# Antibody Fv replacements against a cadherin domain of Protocadherin Fat 4

The target is a cadherin domain of human Protocadherin Fat 4: LSDDYFPTVLENAPSGTTVIHLNATDADSGTNAVIAYTVQSSDSDLFVIDPNTGVITTQGFLDFETKQSYHLTVKAFNVPDEERCSFATVNIQLKGTNEYVPRF

The starting Fv, numbered sequentially along each chain, is: VH: QVQLQQSGPRLVRPSQTLSLTCAISGDSVTNVNAFWSWIRQSPSRGLEWLGRTFILGKVNNYYAVSVKSRITVNPDTSRNQFTLQLNSVTPEDTALYYCARLFVGLTPSSYFDYWGQGTLVTVSS VL: QSALTQPASVSGSPGQSITISCTGTSSDLGSDGRVSWYQQHPDKAPKVLLYDVSKRASGVSSRFSGSKSGNTASLTISGLQAEDQADYHCSSRDSDAQRVFGGGTKLTVL

The two are predicted to dock like this:
């Protein structure tokens, strides 16, 4: 994993919206390494990671007025040898939808 | 609070299969921060790790070299438990068997943070 | 599996400090090796004391401390109390991710 990621996601994105696809590799593995992904810390429960794929998605509704950025620490580890692991910070920035609602 | 509750027979005849069950409460066998493990203890060998199961989409098992030809560890998500099967036992397999959770979460280091109560299994004619 | 070597027994008087050693090889306790320590009272399951060489598990007294130098890890118990009388086991993993334990050390409080 890289050290830091800065994805963006629109406010009001539906639950299940893809934020980023993390991809860890284990260059020292002599096997077909199986990598697991876990959230080690997060400042919200609005984001989840698929432990198999490293895809982070939204869970629930994002409210730009409540919070404009979110921070997660993700661990990727080698399943055969779990102490071979790395950590990344995912800094998710919400983008506002500046809506000019039509008026009659 | 995680609790591990063991069950299974205490006496097994040579050449038969030793079979034990570990029921989990307060956690899930699908927890991606946990390897569900079996460890045994005997006076001659002390504590001996036997293997573990981990579910990551599919079941991922890893076993001690000394027993890998005879051991199977199976998770059961519907009952939230995991089992040990050790085939073709001999008196050298007599030991106090523990299930334990290896926590794989907060640091690079992993450790056994919750243990079952232990099951003394005797292999004898 | 690599075996970790511990003394079979150690003893101390209340209030003393004692140290239990755990010696392995470069494949399990080398520079990247991480040791955990377990306390086991008679007829009880082991209980984790330390992990990652020196980090205390939740609820573990600061009287328990750990270190590692070379291929030898150490558990130190300061201010020895009668309740500390137990078996102590070290554990690590080797380069093949096999989990290994020391032979255990019986601590007697005199």
């Amino acid at each position: 994993l890289s050290d830091d990621y800065f994805p963006t996601v629109l406010e009001n994105a539906p639950s299940g919206t893809t934020v980023i696809h993390l991809n860890a590799t284990d260059a020292d593995s002599g096997t077909n390494a199986v990598i697991a992904y876990t959230v080690q810390s997060s400042d919200s429960d609005l984001f989840v990671i698929d432990p198999n794929t490293g895809v982070i998605t939204t869970q629930g509704f994002l409210d730009f007025e409540t919070k404009q950025s979110y921070h997660l620490t993700v661990k990727a580890f080698n399943v055969p040898d779990e102490e071979r692991c790395s950590f990344a910070t995912v800094n998710i920035q919400l983008k506002g939808t500046n809506e000019y609602v039509p008026r009659f | 609070q995680v609790q591990l509750q063991q069950s299974g027979p205490r006496l097994v005849r040579p050449s038969q299969t030793l079979s034990l069950t570990c029921a989990i409460s307060g956690d899930s066998v699908t927890n991606v921060n946990a390897f569900w493990s079996w460890i045994r203890q005997s006076p001659s060998r002390g504590l001996e790790w036997l293997g573990r199961t981990f579910i990551l989409g599919k079941v991922n098992n890893y076993y001690a070299v000394s027993v890998k030809s005879r051991i199977t560890v199976n998770p059961d998500t519907s009952r939230n438990q995991f089992t040990l099967q050790l085939n073709s036992v001999t008196p050298e397999d007599t030991a106090l068997y523990y299930c334990a959770r290896l926590f794989v979460g907060l640091t690079p280091s992993s450790y056994f943070d919750y243990w079952g109560q232990g099951t003394l299994v005797t292999v004898s004619s | 599996q690599s075996a970790l070597t511990q003394p079979a027994s150690v003893s101390g008087s209340p209030g003393q400090s004692i140290t239990i050693s755990c010696t392995g090889t470069s494949s399990d306790l080398g520079s990247d090796g991480r040791v955990s320590w377990y306390q086991q009272h008679p007829d009880k399951a082991p209980k984790v004391l330390l992990y990652d060489v020196s980090k205390r598990a939740s609820g573990v007294s600061s009287r328990f401390s750990g270190s590692k130098s070379g291929n030898t890890a150490s558990l130190t118990i300061s201010g020895l109390q009668a309740e500390d009388q137990a078996d102590y086991h070290c554990s690590s993993r080797d380069s093949d991710a096999q989990r290994v334990f020391g032979g255990g050390t019986k601590l007697t409080v005199l």

Every structure and outcome described here is a computed prediction, and none rests on a binding measurement.

1. With heavy Leu106→Glu, predicted binding is essentially unchanged. Whether leucine or glutamate, this CDR-H3 residue only grazes target Gln40 and Phe87, so it is probably exposed enough to accept a charge. The starting design remains the current lead.

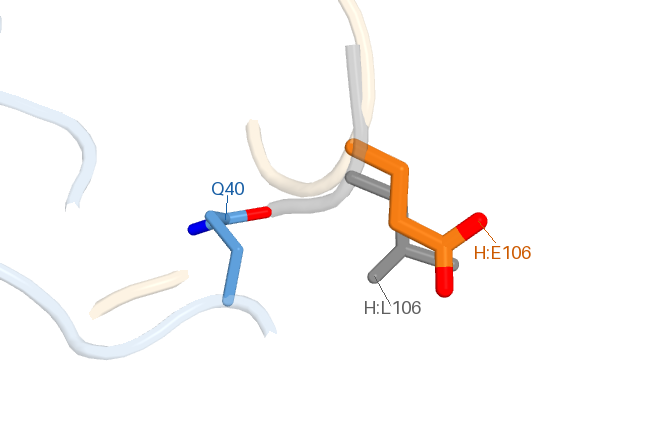
Heavy Leu106→Glu beside target Gln40, with the old side chain in gray, the new one in orange and the target in blue. Only one of the repeated predictions is pictured each time, with dashes for its possible hydrogen bonds; the text follows the consensus of the predictions, so the two can differ.

2. Heavy Phe54→Tyr is predicted to strengthen binding greatly, and this candidate becomes the current lead. Both rings lie against target Ala36, Phe77 and Val79, so the contacts of this CDR-H2 residue do not explain the gain. Nearby, however, heavy Asn33 now hydrogen-bonds to target Thr38, and heavy Arg52 to the backbone of target Pro80. The added hydroxyl may help the loops settle, although CDR-H3 gives up some contact with target Glu82 and Glu83.

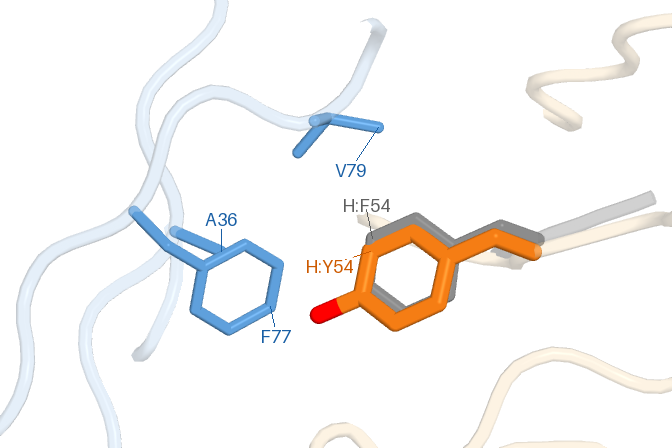
Heavy Phe54→Tyr with target Ala36, Phe77 and Val79.

3. For heavy Asn60→Tyr/Leu106→Glu/Ser109→Ala with light Ala57→Pro, predicted affinity is higher, and all four replacements are carried forward. In CDR-H2, heavy Asn60 reaches only target Val79, whereas tyrosine also covers target Val34. Heavy Glu106 keeps a backbone hydrogen bond to target Gln40 but loses leucine's packing there, heavy 109 still only brushes target Glu83, and light 57 makes no lasting contact. Extra hydrophobic burial by the tyrosine is plausible, but this candidate does not isolate it.

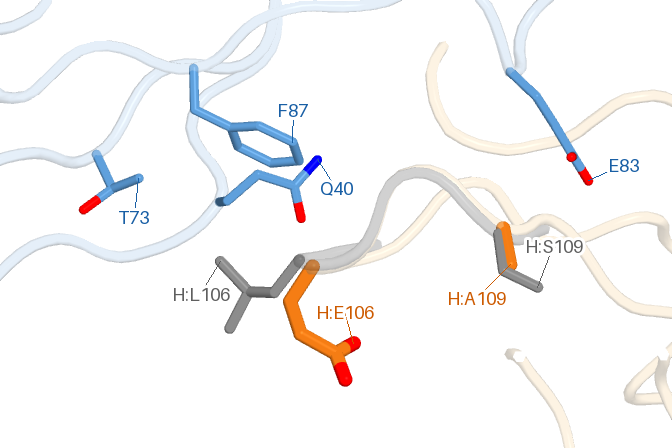
Heavy Leu106→Glu/Ser109→Ala with target Gln40, Thr73, Glu83 and Phe87.

4. Light Arg34→Tyr/Ser95→Asp/Asp96→Asn slightly improves predicted binding and becomes the current lead. In CDR-L1, the arginine's salt bridge to target Glu83 gives way to a tyrosine resting against the same residue. That bridge may be dispensable because light Arg93 and Arg99 already pair with this glutamate. Light 95 and 96 have no stable target contact before or after, and the small gain belongs to the set as a whole.

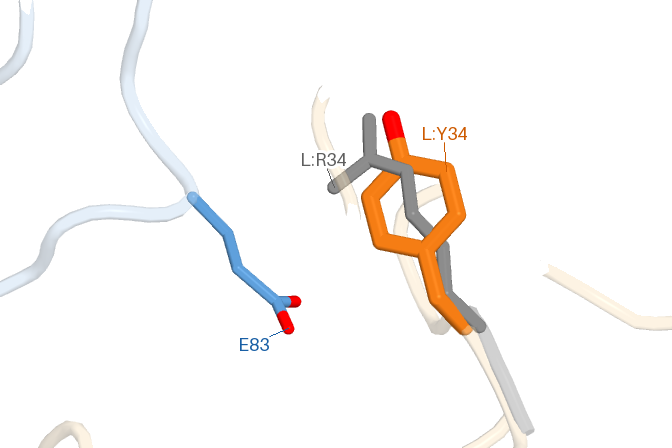
Light Arg34→Tyr beside target Glu83.

5. Heavy Lys58→Ser with light Asp28→Asn/Ser31→Glu leaves predicted affinity about where it is, so the current lead stays. None of these positions engages the target consistently with either side chain, which probably explains why altering their charges matters so little.

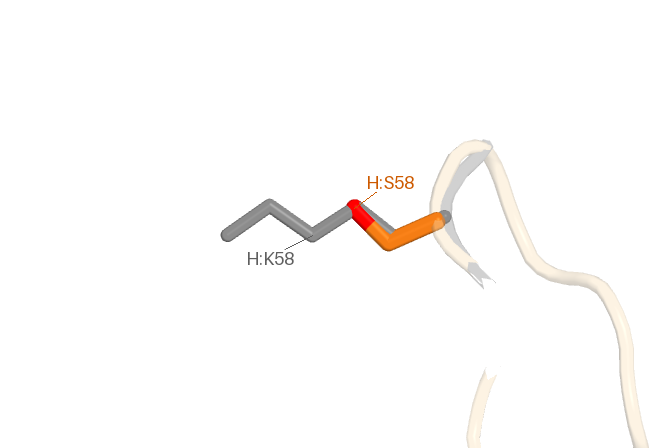
Heavy Lys58→Ser, with no target residue near enough to draw.

6. When heavy Tyr60→Asp/Gly105→Trp is combined with light Ala97→His, predicted binding is sharply reduced, and the candidate is dropped. In the current lead, heavy Tyr60 covers target Val34 and Val79, the heavy Gly105 backbone hydrogen-bonds to target Lys75, and light Ala97 touches target Asp81. The candidate cannot be placed reliably on the target, so there are no new contacts to read. A carboxylate facing valines and an indole in the space of a glycine are both reasonable suspects.

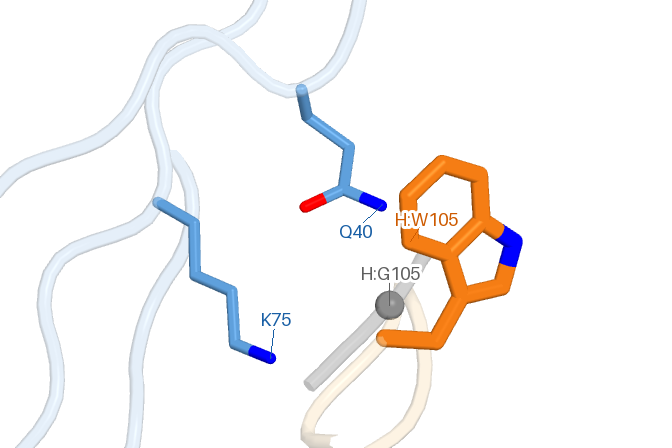
Heavy Gly105→Trp with target Gln40 and Lys75.

7. Heavy Val32→Phe/Pro108→Glu with light Arg93→His gives much lower predicted affinity and is not kept. Light His93 still touches target Asp81 and Glu83 and hydrogen-bonds to the latter, but the arginine's salt bridges are gone. Heavy Glu108 puts a charge against nonpolar target Cys85 and Phe87, where the proline sits in the current lead, and heavy Phe32 keeps target Pro51 while losing Thr38. Any of these could contribute.

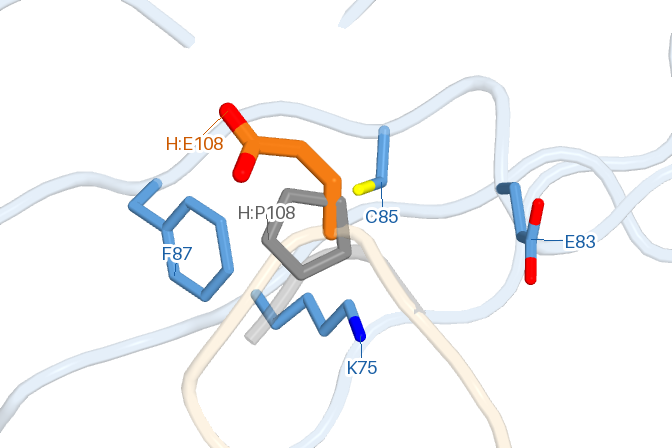
Heavy Pro108→Glu with target Lys75, Glu83, Cys85 and Phe87.

8. On its own, heavy Tyr60→Met is predicted to weaken binding, so the tyrosine stays. Methionine reaches the same target residues, Val34 and Val79, and the difference presumably lies in how well it covers them. A flat, rigid ring offers a broader surface and loses less freedom on binding than a flexible chain.

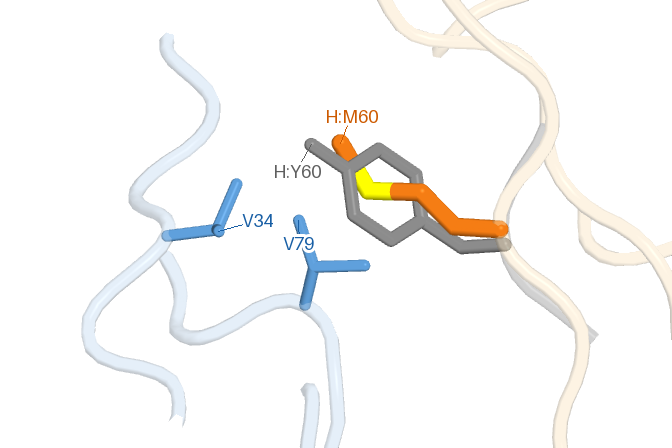
Heavy Tyr60→Met with target Val34 and Val79.

9. With heavy Val32→His, predicted binding hardly moves, and the valine is retained. The histidine keeps this CDR-H1 position against target Pro51 but no longer packs against Thr38, while heavy Tyr54 regains contact with target Ala36. Either the lost contact is worth little or the two changes offset each other.

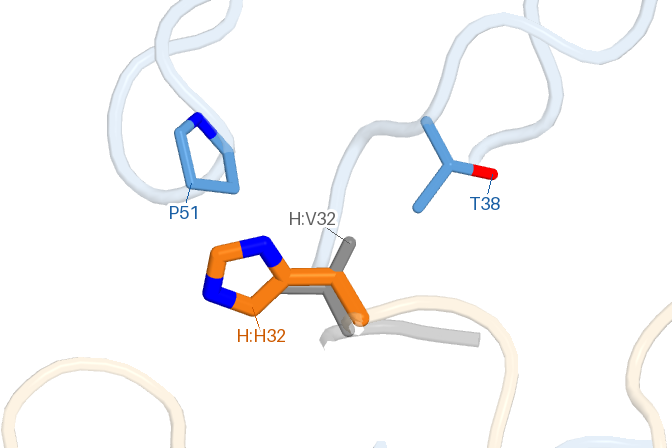
Heavy Val32→His with target Thr38 and Pro51.

10. Heavy Asn33→Asp/Tyr54→Thr/Ser110→Lys is predicted to weaken binding severely and is discarded. Heavy Thr54 cannot maintain the ring's packing against target Phe77 and Val79, and heavy Lys110 loses the serine's hydrogen bonds to target Glu82 and Glu83, despite its complementary charge. Heavy Asp33 leaves target Thr38 for a hydrogen bond to Gln40 and a salt bridge with Lys75. The whole Fv shifts, and heavy Arg52 lets go of the target Val79 backbone. The new polar contacts apparently cannot make up for these losses.

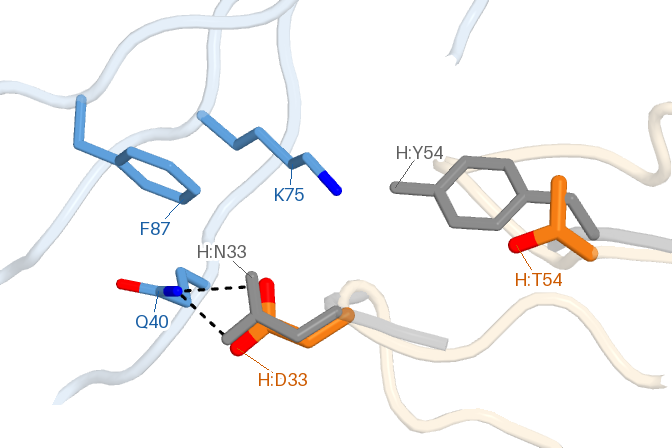
Heavy Asn33→Asp/Tyr54→Thr with target Gln40, Lys75 and Phe87, the previous binder superimposed on the new pose.

11. For heavy Tyr60→Leu/Gly105→Tyr with light Ala97→Val, predicted affinity is far lower, and the current lead stands. Heavy Leu60 holds target Val79 but loses Val34, while light Val97 touches target Asp81 as alanine does. Heavy Tyr105 trades the glycine's backbone bond to target Lys75 for hydrogen bonds and packing at Gln40. Heavy Val104 takes over the bond to target Lys75, and heavy Pro108 comes off target Phe87. This suggests that bulk at 105 displaces CDR-H3, though the lost ring at 60 may matter too.

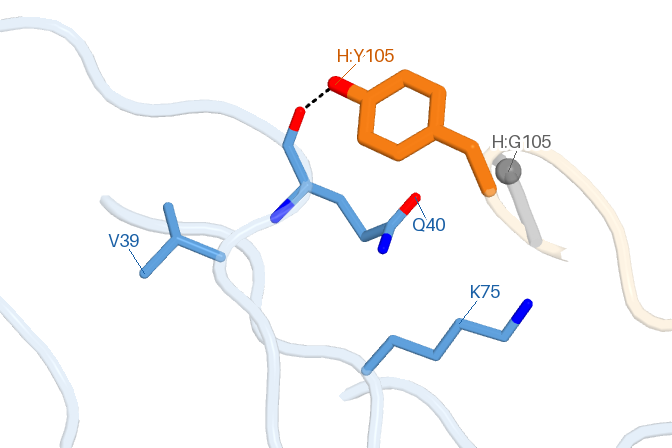
Heavy Gly105→Tyr with target Val39, Gln40 and Lys75.

12. Heavy Glu106→Phe/Ser110→Asp with light Arg93→Lys greatly reduces predicted binding and is set aside. No dependable binding orientation emerges, so only the old contacts offer clues. Heavy 106 is peripheral, but heavy Ser110 hydrogen-bonds to target Glu82 and Glu83, which would be expected to repel an aspartate. Lysine at light 93 keeps the charge, yet may not span target Asp81 and Glu83 as a guanidinium group does.

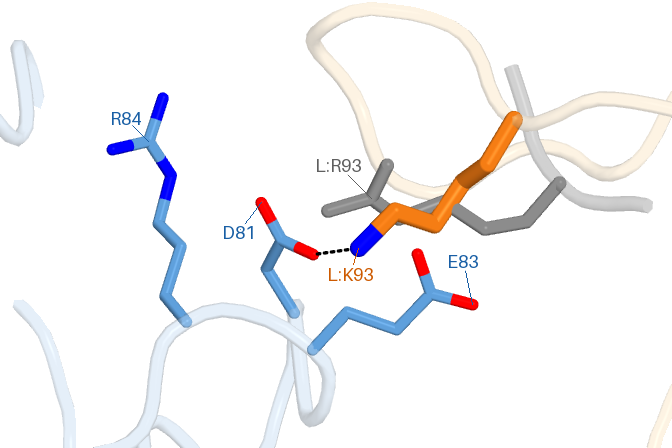
Light Arg93→Lys with target Asp81, Glu83 and Arg84.

13. The candidate carrying heavy Ala34→Gly/Lys58→Ser and light Asp28→Asn/Gly33→Ala has much the same predicted affinity as the current lead and is not adopted. None of these residues, old or new, has a persistent contact with the target, and the loops seem to absorb the changes.

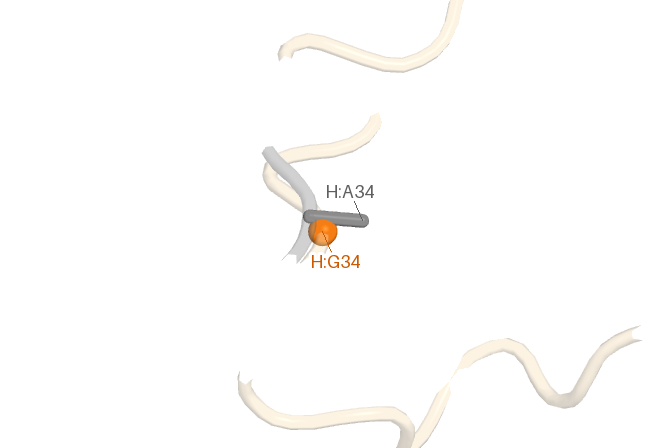
Heavy Ala34→Gly, with no target residue within drawing range.

14. Light Arg93→Leu lowers predicted affinity, so the arginine is kept. Leucine still lies against target Glu83 but cannot form the salt bridges to Asp81 and Glu83, and light Arg99 also loses its bridge to target Glu83. As a single replacement, it is good evidence that this CDR-L3 position supplies charge pairing that packing alone does not replace.

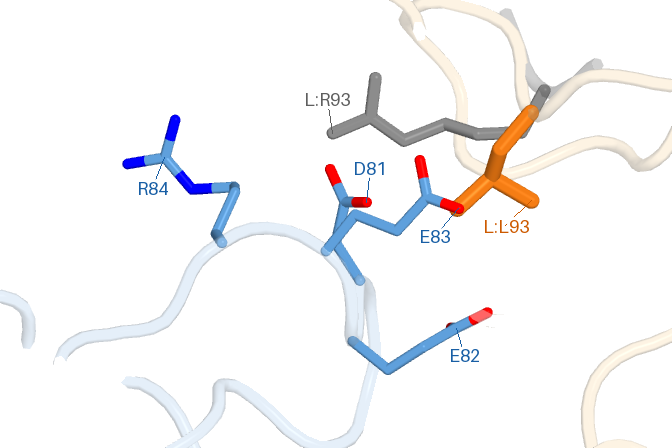
Light Arg93→Leu with target Asp81, Glu82, Glu83 and Arg84.

15. After heavy Leu102→Asn, predicted binding is effectively unchanged, and the leucine remains. Both side chains make only glancing contact with target Glu82, so there seems to be little packing to lose, and the amide finds no hydrogen bond to the target.

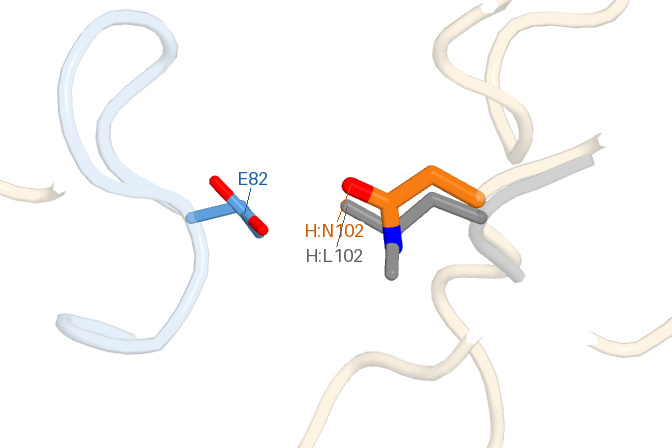
Heavy Leu102→Asn beside target Glu82.

16. Heavy Val32→Ala/Asn33→Gln with light Ala97→Arg makes no clear difference to predicted binding and is not carried forward. Heavy Ala32 keeps target Pro51 but loses Thr38, and the longer heavy Gln33 moves its hydrogen bond from target Thr38 to Gln40. Light Arg97 touches target Pro80 as well as Asp81, without forming a salt bridge. These may be small gains and losses that cancel.

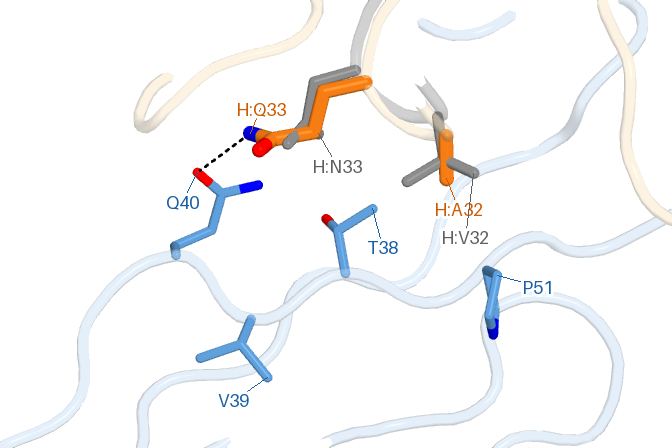
Heavy Val32→Ala/Asn33→Gln with target Thr38, Val39, Gln40 and Pro51.

17. With heavy Asn33→His, predicted affinity is about level with that of the current lead, which is retained. Histidine still rests on target Thr38 but lacks the asparagine's hydrogen bond, suggesting that this bond contributes little by itself.

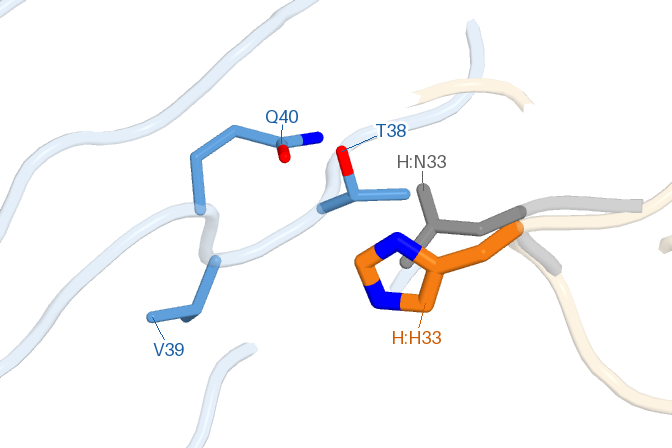
Heavy Asn33→His with target Thr38, Val39 and Gln40.

The best design overall is candidate 4, which carries heavy Phe54→Tyr/Asn60→Tyr/Leu106→Glu/Ser109→Ala and light Arg34→Tyr/Ala57→Pro/Ser95→Asp/Asp96→Asn. Its predicted binding is much stronger than that of the starting Fv, and its interface is modelled with moderate confidence.

Its sequence is: VH: QVQLQQSGPRLVRPSQTLSLTCAISGDSVTNVNAFWSWIRQSPSRGLEWLGRTYILGKVYNYYAVSVKSRITVNPDTSRNQFTLQLNSVTPEDTALYYCARLFVGETPASYFDYWGQGTLVTVSS VL: QSALTQPASVSGSPGQSITISCTGTSSDLGSDGYVSWYQQHPDKAPKVLLYDVSKRPSGVSSRFSGSKSGNTASLTISGLQAEDQADYHCSSRDDNAQRVFGGGTKLTVL

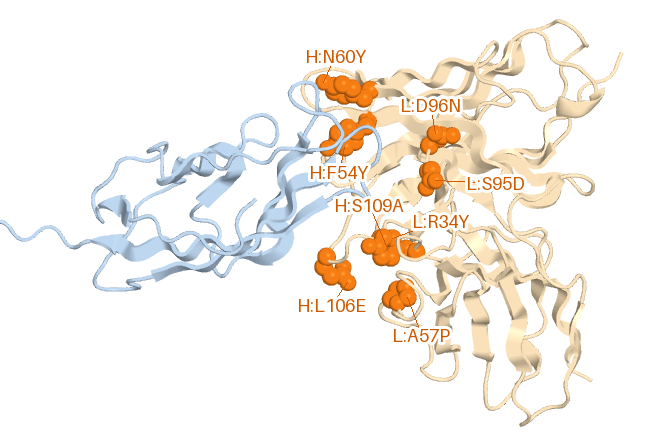
The whole final complex, with the target in pale blue, the binder in pale orange and the side chains that differ from the start as orange spheres.

The predictions favor a binder that lays aromatic rings over the hydrophobic patch of target Val34, Phe77 and Val79. Tyrosine at heavy 54 is the one large gain traced to a single replacement, and tyrosine at heavy 60 outperforms methionine. Heavy Phe35 and Leu56 extend the packing, and heavy Arg52 holds the target backbone, though none of these three is varied.

At the acidic loop of target Asp81, Glu82 and Glu83, the predictions favor arginine at light 93, alongside the unvaried light Arg99, and probably a small, neutral hydrogen-bonding residue such as serine at heavy 110. Placement appears to count for more than net charge, since light 34 can give up its arginine and a candidate adding one at light 97 gains nothing overall. Along target Lys75, Cys85 and Phe87, the favored designs keep glycine at heavy 105 and proline at heavy 108.

The clearest things to avoid are losing the ring at heavy 60 and losing the salt bridges of light 93. A small residue at heavy 54, bulk at heavy 105 and charge at heavy 108 or 110 also look risky, although each appears only in combination with other replacements. Heavy 32, 33, 102 and 106 tolerate some variation, with little sign of predicted benefit.